Side-chain substitutions in a minibinder for beta-1,3-glucanase II

The target is beta-1,3-glucanase II from Cardiobacterium hominis.

Target sequence: MDDSAFDAGYTTVSNGVLRIHWKAAPITVKGATYPYTTGVATTATGFNFRYGVIEARIWLPRISGIAPTFWLLPTPVDSTWPPEIDIAEFSTGAQGKVGAHFNVHYQKNGRLRQIAGFPTYGENLGGAWHTYTLDWRPDSMTMLLDGKAVYRYTGEGIPSTSMYIVLSNGVMKGEKPGPGSMLVDYVRVWQ

Starting binder: MYREIIIEFEQIEDEDGDPVVVLSYRDDGVVFVVVVANGVVEVDTDSDDSIEELKRKVRRLRR

In silico complex, binder last:
């Protein structure tokens, strides 16, 4: 549960770079007030795909207290959830260290499930650009970090429906990060 | 043969002068526009509209 909510003014583009901002700026959404405002970008109303390779080039600062994510959600926008693919769910911890984790959320026999252990495939990623690539097949999902395969999932729940792209940040409950931005240079899909 | 989709990022202004972030891509000669963030605007186009024509459509729908 996050201490932030989205506002359109916190997503900007300049020089072809998508910028997802966050700031201690209270915002009220649907009657709830959050201490932080952050941005989100989605292709929910236009682009979706099923299987293939997706890659984003992303920069994050060295920072604690946020959980930015590069992820996929099922189409259409109001469809039943799960499934969800978290291509890069970023952790931000002590000394501003940024890690990258992979997950899939799925349903089995009416119960929500996800990958046990919250697999980590990258560490110390803040302060530099990296590429995050998912090779999504019916029977496997392979993560590549900077072009190198670093994690492969062959378990249950691999999604088989079309999904749309999401890039977002959230401020973790109780945390007090300084302002900043996640930068996205490109997103590309190959099928 | 594989198919490559490049998601392009742009920022435009709506009719009130407010910034709007646009994600767009081209697939088989059709350009699609997705308006980003909390101001979701659905642009249903399957034509060879130029980027400028699509921006005009987005500006009109954001009102």
């Amino acid at each position: 549960m996050d201490d932030s909510a989205f506002d359109a003014g916190y997503t900007t583009v300049s020089n072809g770079v998508l910028r997802i901002h966050w700031k201690a700026a209270p915002i009220t959404v649907k009657g709830a007030t959050y201490p932080y405002t952050t941005g989100v970008a989605t292709t929910a109303t236009g682009f979706n795909f099923r299987y293939g390779v997706i890659e984003a080039r992303i920069w994050l600062p060295r920072i604690s207290g946020i959980a930015p994510t590069f992820w996929l959600l099922p189409t259409p926008v109001d469809s039943t959830w799960p499934p969800e693919i978290d291509i890069a769910e970023f952790s931000t911890g002590a000394q501003g260290k940024v890690g990258a984790h992979f997950n899939v959320h799925y349903q089995k026999n009416g119960r929500l499930r996800q990958i046990a252990g919250f697999p980590t495939y990258g560490e110390n990623l803040g302060g530099a650009w990296h590429t995050y690539t998912l090779d999504w097949r019916p029977d496997s999902m392979t993560m590549l970090l900077d072009g190198k395969a670093v994690y492969r999932y062959t378990g249950e729940g691999i999604p088989s429906t079309s999904m749309y792209i999401v890039l977002s940040n959230g401020v973790m409950k109780g945390e007090k990060p300084g302002p900043g931005s996640m930068l996205v240079d490109y997103v590309r899909v190959w099928q | 043969m594989y198919r490559e989709i490049i998601i392009e990022f742009e920022q435009i202004e709506d009719e009130d002068g407010d910034p709007v972030v646009v994600l767009s891509y081209r697939d088989d000669g059709v350009v699609f526009v997705v308006v980003v963030a909390n101001g979701v605007v659905e642009v249903d186009t399957d034509s060879d509209d130029s980027i400028e024509e699509l921006k005009r459509k987005v500006r009109r729908l954001r009102r």

All structures and binding effects described here are computed, not measured.

Round 1. With E4H and V41H, the binder's predicted grip on the target neither tightens nor loosens appreciably. Position 4, on the binder's first strand, rests against target W190, and histidine keeps that contact while adding a hydrogen bond. Loop position 41 only grazes target T45 with either side chain, and binder A37 loses touch with target A8. The new bond brings no evident net benefit, so the starting design remains the running best.

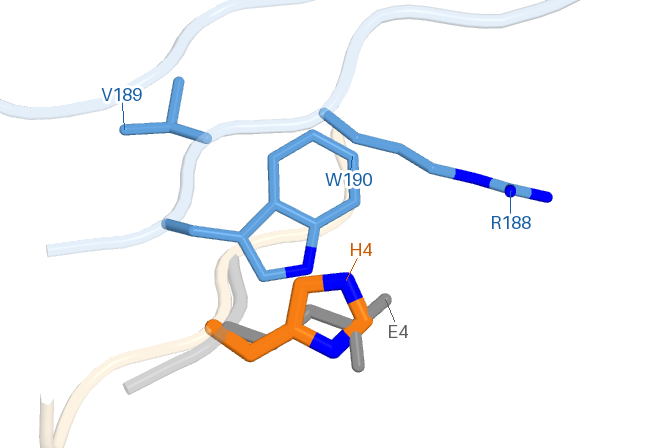
E4H beside target R188, V189 and W190, with the old side chain in gray, the new one in orange and target residues in blue. These views use one predicted model apiece and draw its polar contacts as dashes; the discussion ignores those that don't recur across predictions.

Round 2. The predicted effect of R3Q, E4K and V21L on binding is strongly negative. No reliable complex emerges, so only the old contacts can guide us. Binder R3 hydrogen-bonds to target Q191, E4 lies against target W190, and V21, on the third strand, sits on target T11, T12 and V13. A longer leucine might crowd that patch, but any of the substitutions could be responsible. All are discarded.

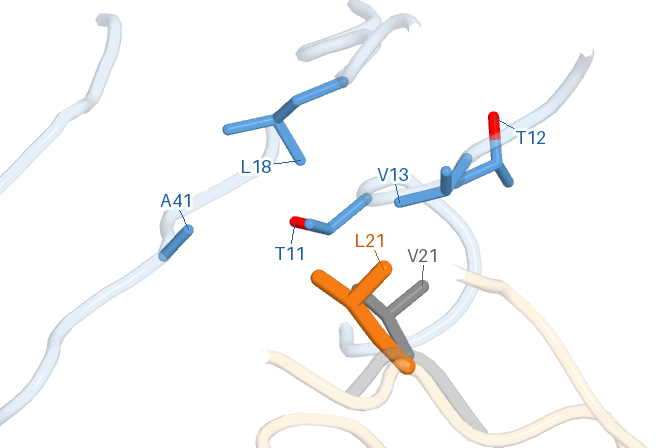
V21L with target T11, T12, V13, L18 and A41.

Round 3. Judged against the running best, R3Y with F9A confers greatly diminished predicted binding, and the variant finds no convincing placement. Binder F9, on the second strand, normally nestles among target V13, L18, V184 and Y186. Alanine is too small to fill this hydrophobic site, a plausible cause of the loss, although replacing R3 beside target Q191 may also contribute. Neither change is kept.

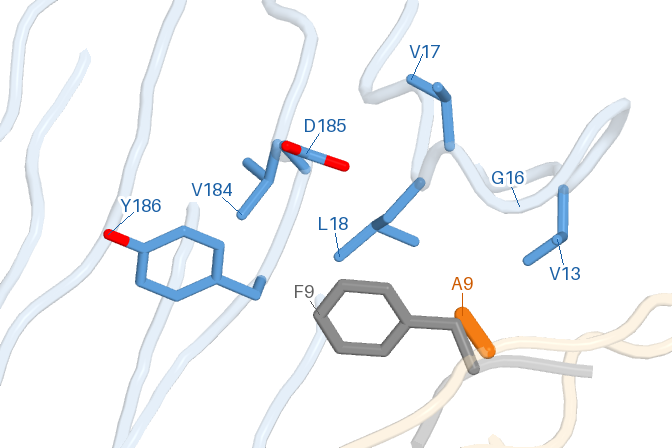
F9A with target V13, L18, V184, Y186 and their neighbours.

Round 4. The I5E, E10Q, A37L variant is predicted to lose much of its affinity and is dropped. Its position on the target is uncertain. In the running best, I5 leans on target F47 while its backbone pairs with target V189; E10 merely brushes target V13, and A37 touches target A8. Putting a carboxylate against a phenyl ring is the likeliest problem, though its effect is not tested alone.

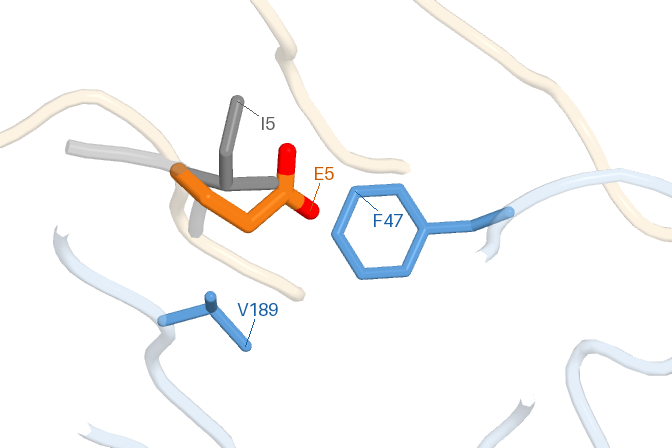
I5E with target F47 and V189.

Round 5. I6E with V41N: a better binder, by prediction. On the first strand, I6 hardly reaches target V187 and R188, whereas glutamate lies along R188 and forms a salt bridge with it. In the loop, N41 trades valine's glancing contact with target T45 for hydrogen bonds to the side chain and backbone of target T42. Binder N38 also takes over from A37 against target A8. Both substitutions give a polar target residue a complementary partner, so either could explain the gain. This variant becomes the running best.

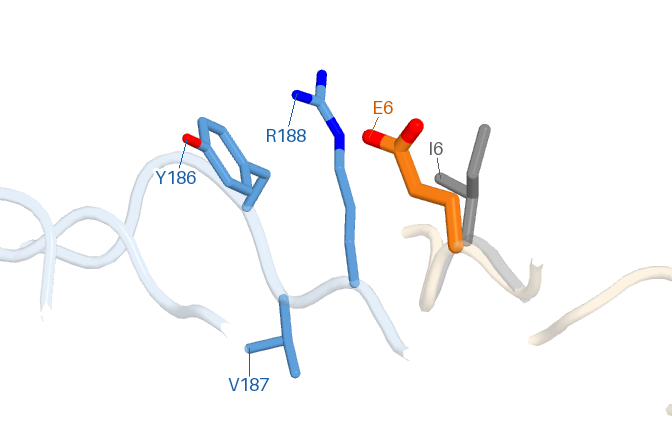
I6E with target Y186, V187 and R188.

Round 6. The modelled grip of the Y25W variant loosens. Binder Y25, on the third strand, covers target G46 and F47 and hydrogen-bonds to the G46 backbone. Tryptophan still covers both residues, but the bond disappears and the binder shifts on the target. The bulkier ring may fit this particular arrangement poorly, and tyrosine stays.

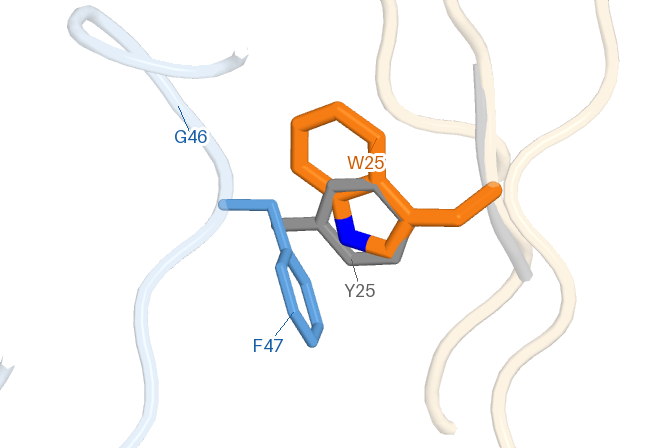
Y25W with target G46 and F47.

Round 7. Together, R3E, F9Y and E42L have a large negative effect on predicted binding, leaving no dependable model of the complex. R3E reverses the charge beside target Q191, and E42L alters a fifth-strand residue that only skims target T45. F9Y brings a hydroxyl into the site lined by target V13, L18, V184, Y186 and V187, where it may lack room or a bonding partner. The effects cannot be separated, and the running best stands.

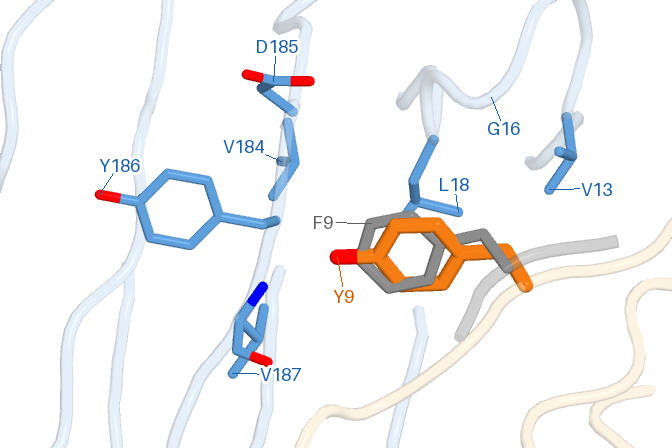
F9Y with target V13, L18, V184, Y186, V187 and nearby residues.

Round 8. Relative to the running best, R3K with G39P confers essentially no change in predicted binding. Lysine gives up arginine's additional hydrogen bond to target Q191 but preserves the backbone pairing, which suggests that the extra bond is dispensable. Proline at loop position 39 loses glycine's faint contact with target A8 and V40. The binder also resettles: its I7 reaches target I165, its V40 and K55 reach target F6, and its Y25 no longer rests on target G46. The pair is not carried forward.

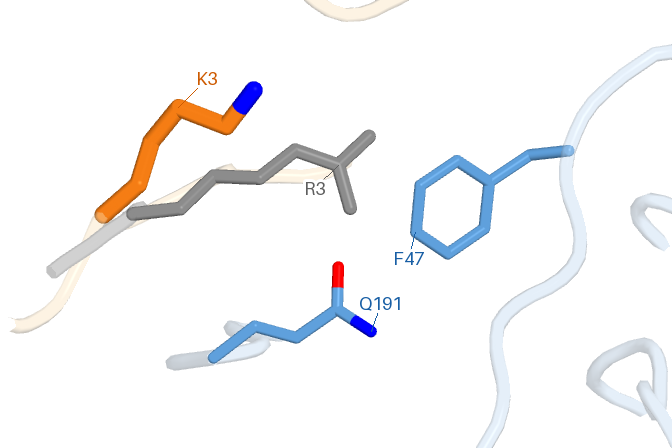
R3K with target F47 and Q191.

Round 9. The L23F, Y25W variant loses affinity heavily in the prediction and has no credible bound structure. Both positions lie on the third strand, with L23 just reaching target T42 and T43, and Y25 against target G46 and F47. Tryptophan was already unfavorable in this design, and enlarging a nearby side chain may compound the strain. Both substitutions are set aside.

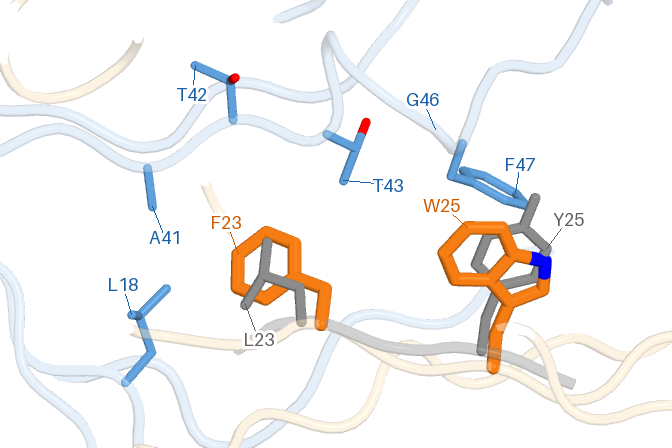
Y25W and L23F with target L18, A41, T42, T43, G46 and F47.

Round 10. E10H with R63Q: no appreciable change in computed binding. Position 10, on the second strand, barely meets target V13 as either glutamate or histidine. Position 63, at the binder's C terminus, makes no lasting target contact before or after. Such peripheral side chains probably have little to contribute, and the running best is unchanged.

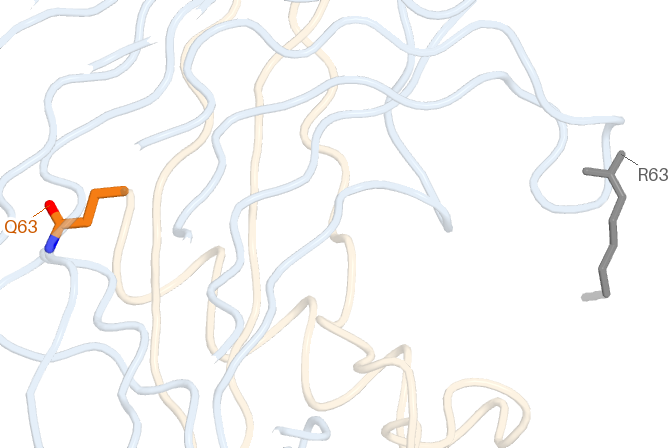
R63Q, with the old binder laid onto the new pose and no target residue near enough to draw.

Round 11. With E4S, E6Q and Y25H, the predicted grip loosens. The short serine largely withdraws from target W190. Glutamine still lies along target R188, but offers a neutral hydrogen bond in place of the salt bridge. Histidine keeps contact with target F47 while losing both the packing and the hydrogen bond at target G46, and the binder moves. Each substitution gives something up, so the loss may be shared, and none is retained.

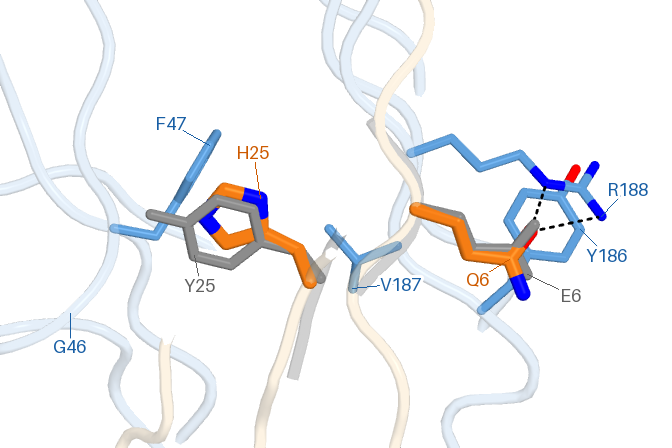
E6Q and Y25H with target G46, F47, Y186, V187 and R188.

Round 12. The computed effect of E4K, V36L and V40G on binding is positive. K4 lies against target R188 as well as W190, and the added packing by its long side chain may offset the nearby like charge. In the binder's loop, L36 keeps valine's contact with target A41. Binder position 40, previously without a stable contact, lightly touches target V40 and T42 as glycine, whose flexibility may help the loop settle. The binder shifts, and its N38 leaves target A8. No substitution can take sole credit, and all three enter the running best.

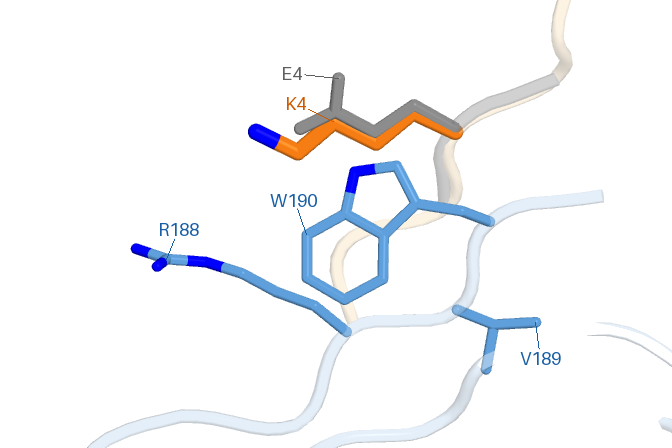
E4K with target R188, V189 and W190.

Round 13. Measured against nothing but the modelled running best, D44I confers improved predicted binding and is adopted. Neither side chain at this fifth-strand position makes a persistent target contact. The gains appear elsewhere: binder Y25 hydrogen-bonds to the backbone of target F47, and binder N38 to target D7 and the A8 backbone, although binder V34 loses target G46. Isoleucine favors strands more than aspartate does, so it may steady the binder's sheet, but the contacts do not establish the cause.

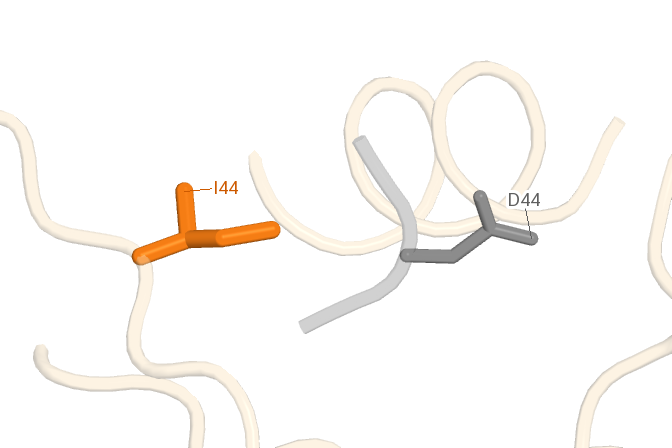
D44I, with the old binder superposed on the new pose and no target residue close enough to show.

Round 14. The E6L, N41V variant suffers a large loss of predicted affinity and is rejected. Leucine still lies along target R188 but cannot form a salt bridge. Valine cannot reproduce asparagine's hydrogen bonds to target T42 and the A44 backbone, and only grazes those residues. Binder N38 also loses target D7 and A8, while binder V34 regains target G46. As in round 5, polar side chains appear preferable across this pair of positions, though their shares remain unknown.

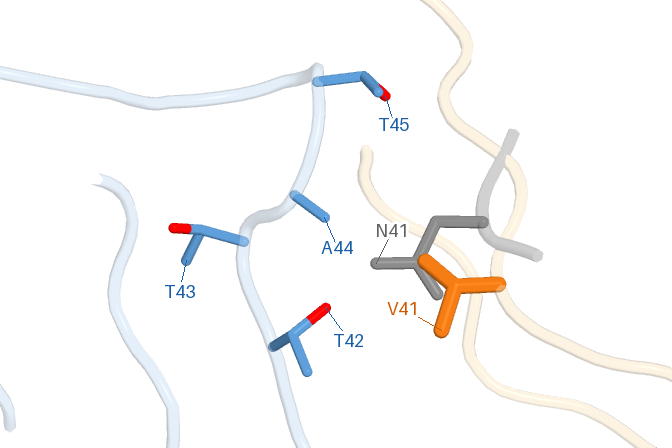
N41V with target T42, T43, A44 and T45.

Round 15. F9Y with V43I: a far worse binder in the prediction, with no trustworthy placement on the target. Binder V43, on the fifth strand, sits against target T45 and G46, where a larger side chain might clash. F9Y again adds a hydroxyl to the hydrophobic site around target L18 and V184. Every variant that replaces F9 has fared very poorly, which implicates this position, although each carries other changes. The running best is retained.

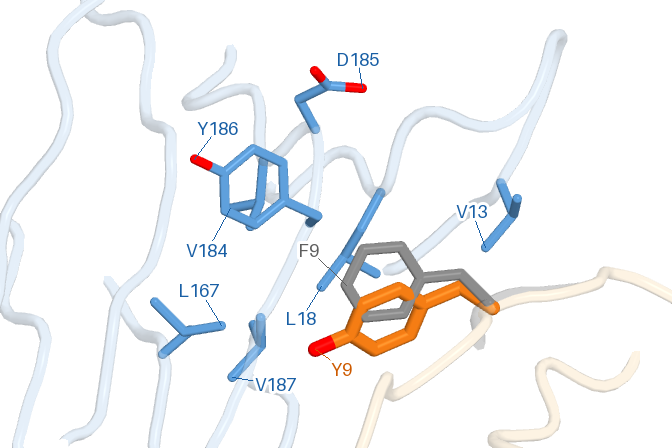
F9Y with target V13, L18, L167, V184, Y186, V187 and adjoining D185.

Round 16. This time, the predicted grip of the Y25W variant neither tightens nor loosens noticeably. Binder Y25 now hydrogen-bonds to the backbones of target G46 and F47 and rests on F47. Tryptophan forfeits the bonds but lies against both residues, which may compensate. The contrast with round 6 shows that a substitution's effect can depend on the rest of the design. With no gain, tyrosine remains.

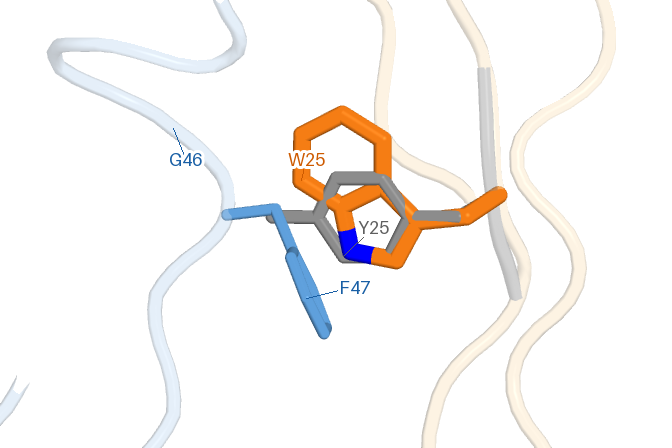
Y25W beside target G46 and F47.

Round 17. The predicted effect of R3K and V34I on binding is positive. K3 again keeps the backbone pairing with target Q191 and drops the additional hydrogen bond. On the fourth strand, the slightly larger I34 reaches target G46 as well as T43, while binder Y25 loses its bond to the target F47 backbone. Fuller packing by isoleucine is a reasonable explanation, though it is not tested separately. Both substitutions join the running best.

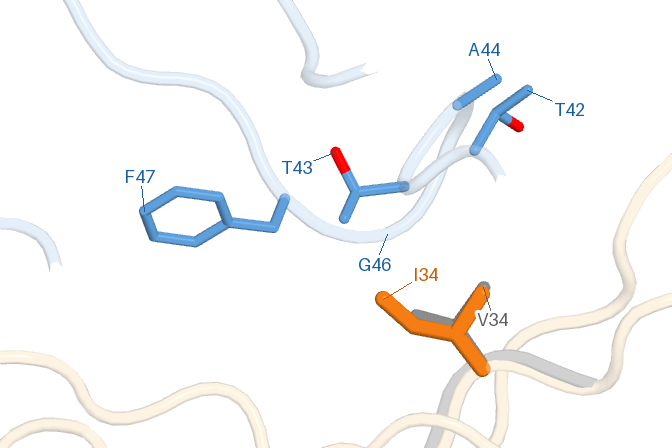
V34I with target T42, T43, A44, G46 and F47.

Round 18. Compared with the running best, E10S with L23F confers diminished predicted binding. Serine, like glutamate, scarcely touches target V13. F23 turns leucine's slight contact with target T42 and T43 into packing against target L18, A41 and T43, and binder F9 gains target G16. These added contacts do not explain the loss, although the ring might strain the binder or the fit. Neither substitution is kept.

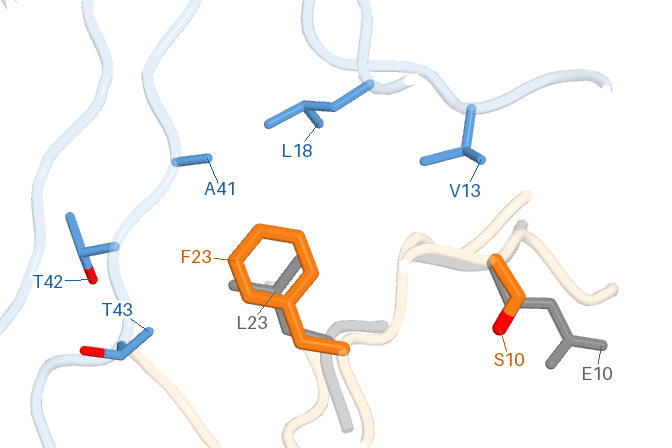
L23F and E10S with target V13, L18, A41, T42 and T43.

The best design overall comes from round 17 and carries R3K, E4K, I6E, V34I, V36L, V40G, V41N and D44I. Its interface is modelled with confidence, and its predicted binding is far better than that of the starting design.

Final binder: MYKKIEIEFEQIEDEDGDPVVVLSYRDDGVVFVIVLANGGNEVITDSDDSIEELKRKVRRLRR

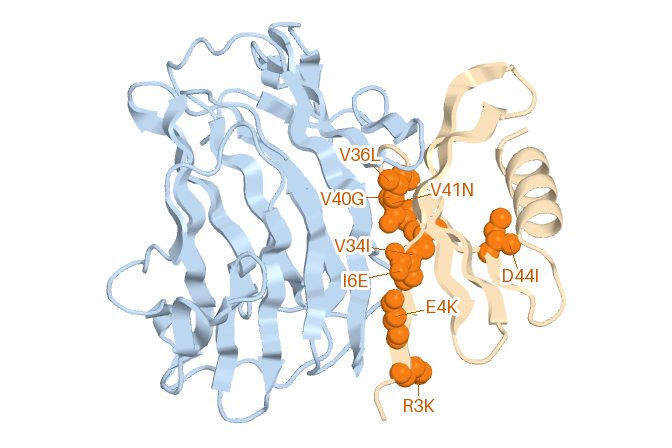
The whole final complex, with the target in pale blue, the binder in pale orange and side chains that differ from the start as orange spheres.

For this target, the predictions favor a binder that pairs its backbone with the target's last strand, through binder positions 3, 5 and 7 opposite Q191, V189 and V187. Hydrophobic side chains support that pairing, with I5 and I7 on target F47, and F9 among target V13, L18, V184 and Y186. Next to these, binder Q11 and V21 cover target V13. Along target T43 to F47, the favored side chains are tyrosine at binder position 25, with tryptophan tolerated in one setting, isoleucine at 34 and valine at 43.

The predictions also favor well-matched polar partners: glutamate at binder position 6 for target R188, asparagine at 41 for target T42 and A44, and asparagine at 38 for target D7 and A8. Lysine is accommodated at 3 and 4, and isoleucine at 44 helps without a steady target contact.

Changes to avoid, with the caution that each was tested in combination, are replacing F9, putting a charge at 5, making both 6 and 41 nonpolar, and enlarging 21, 23 or 43.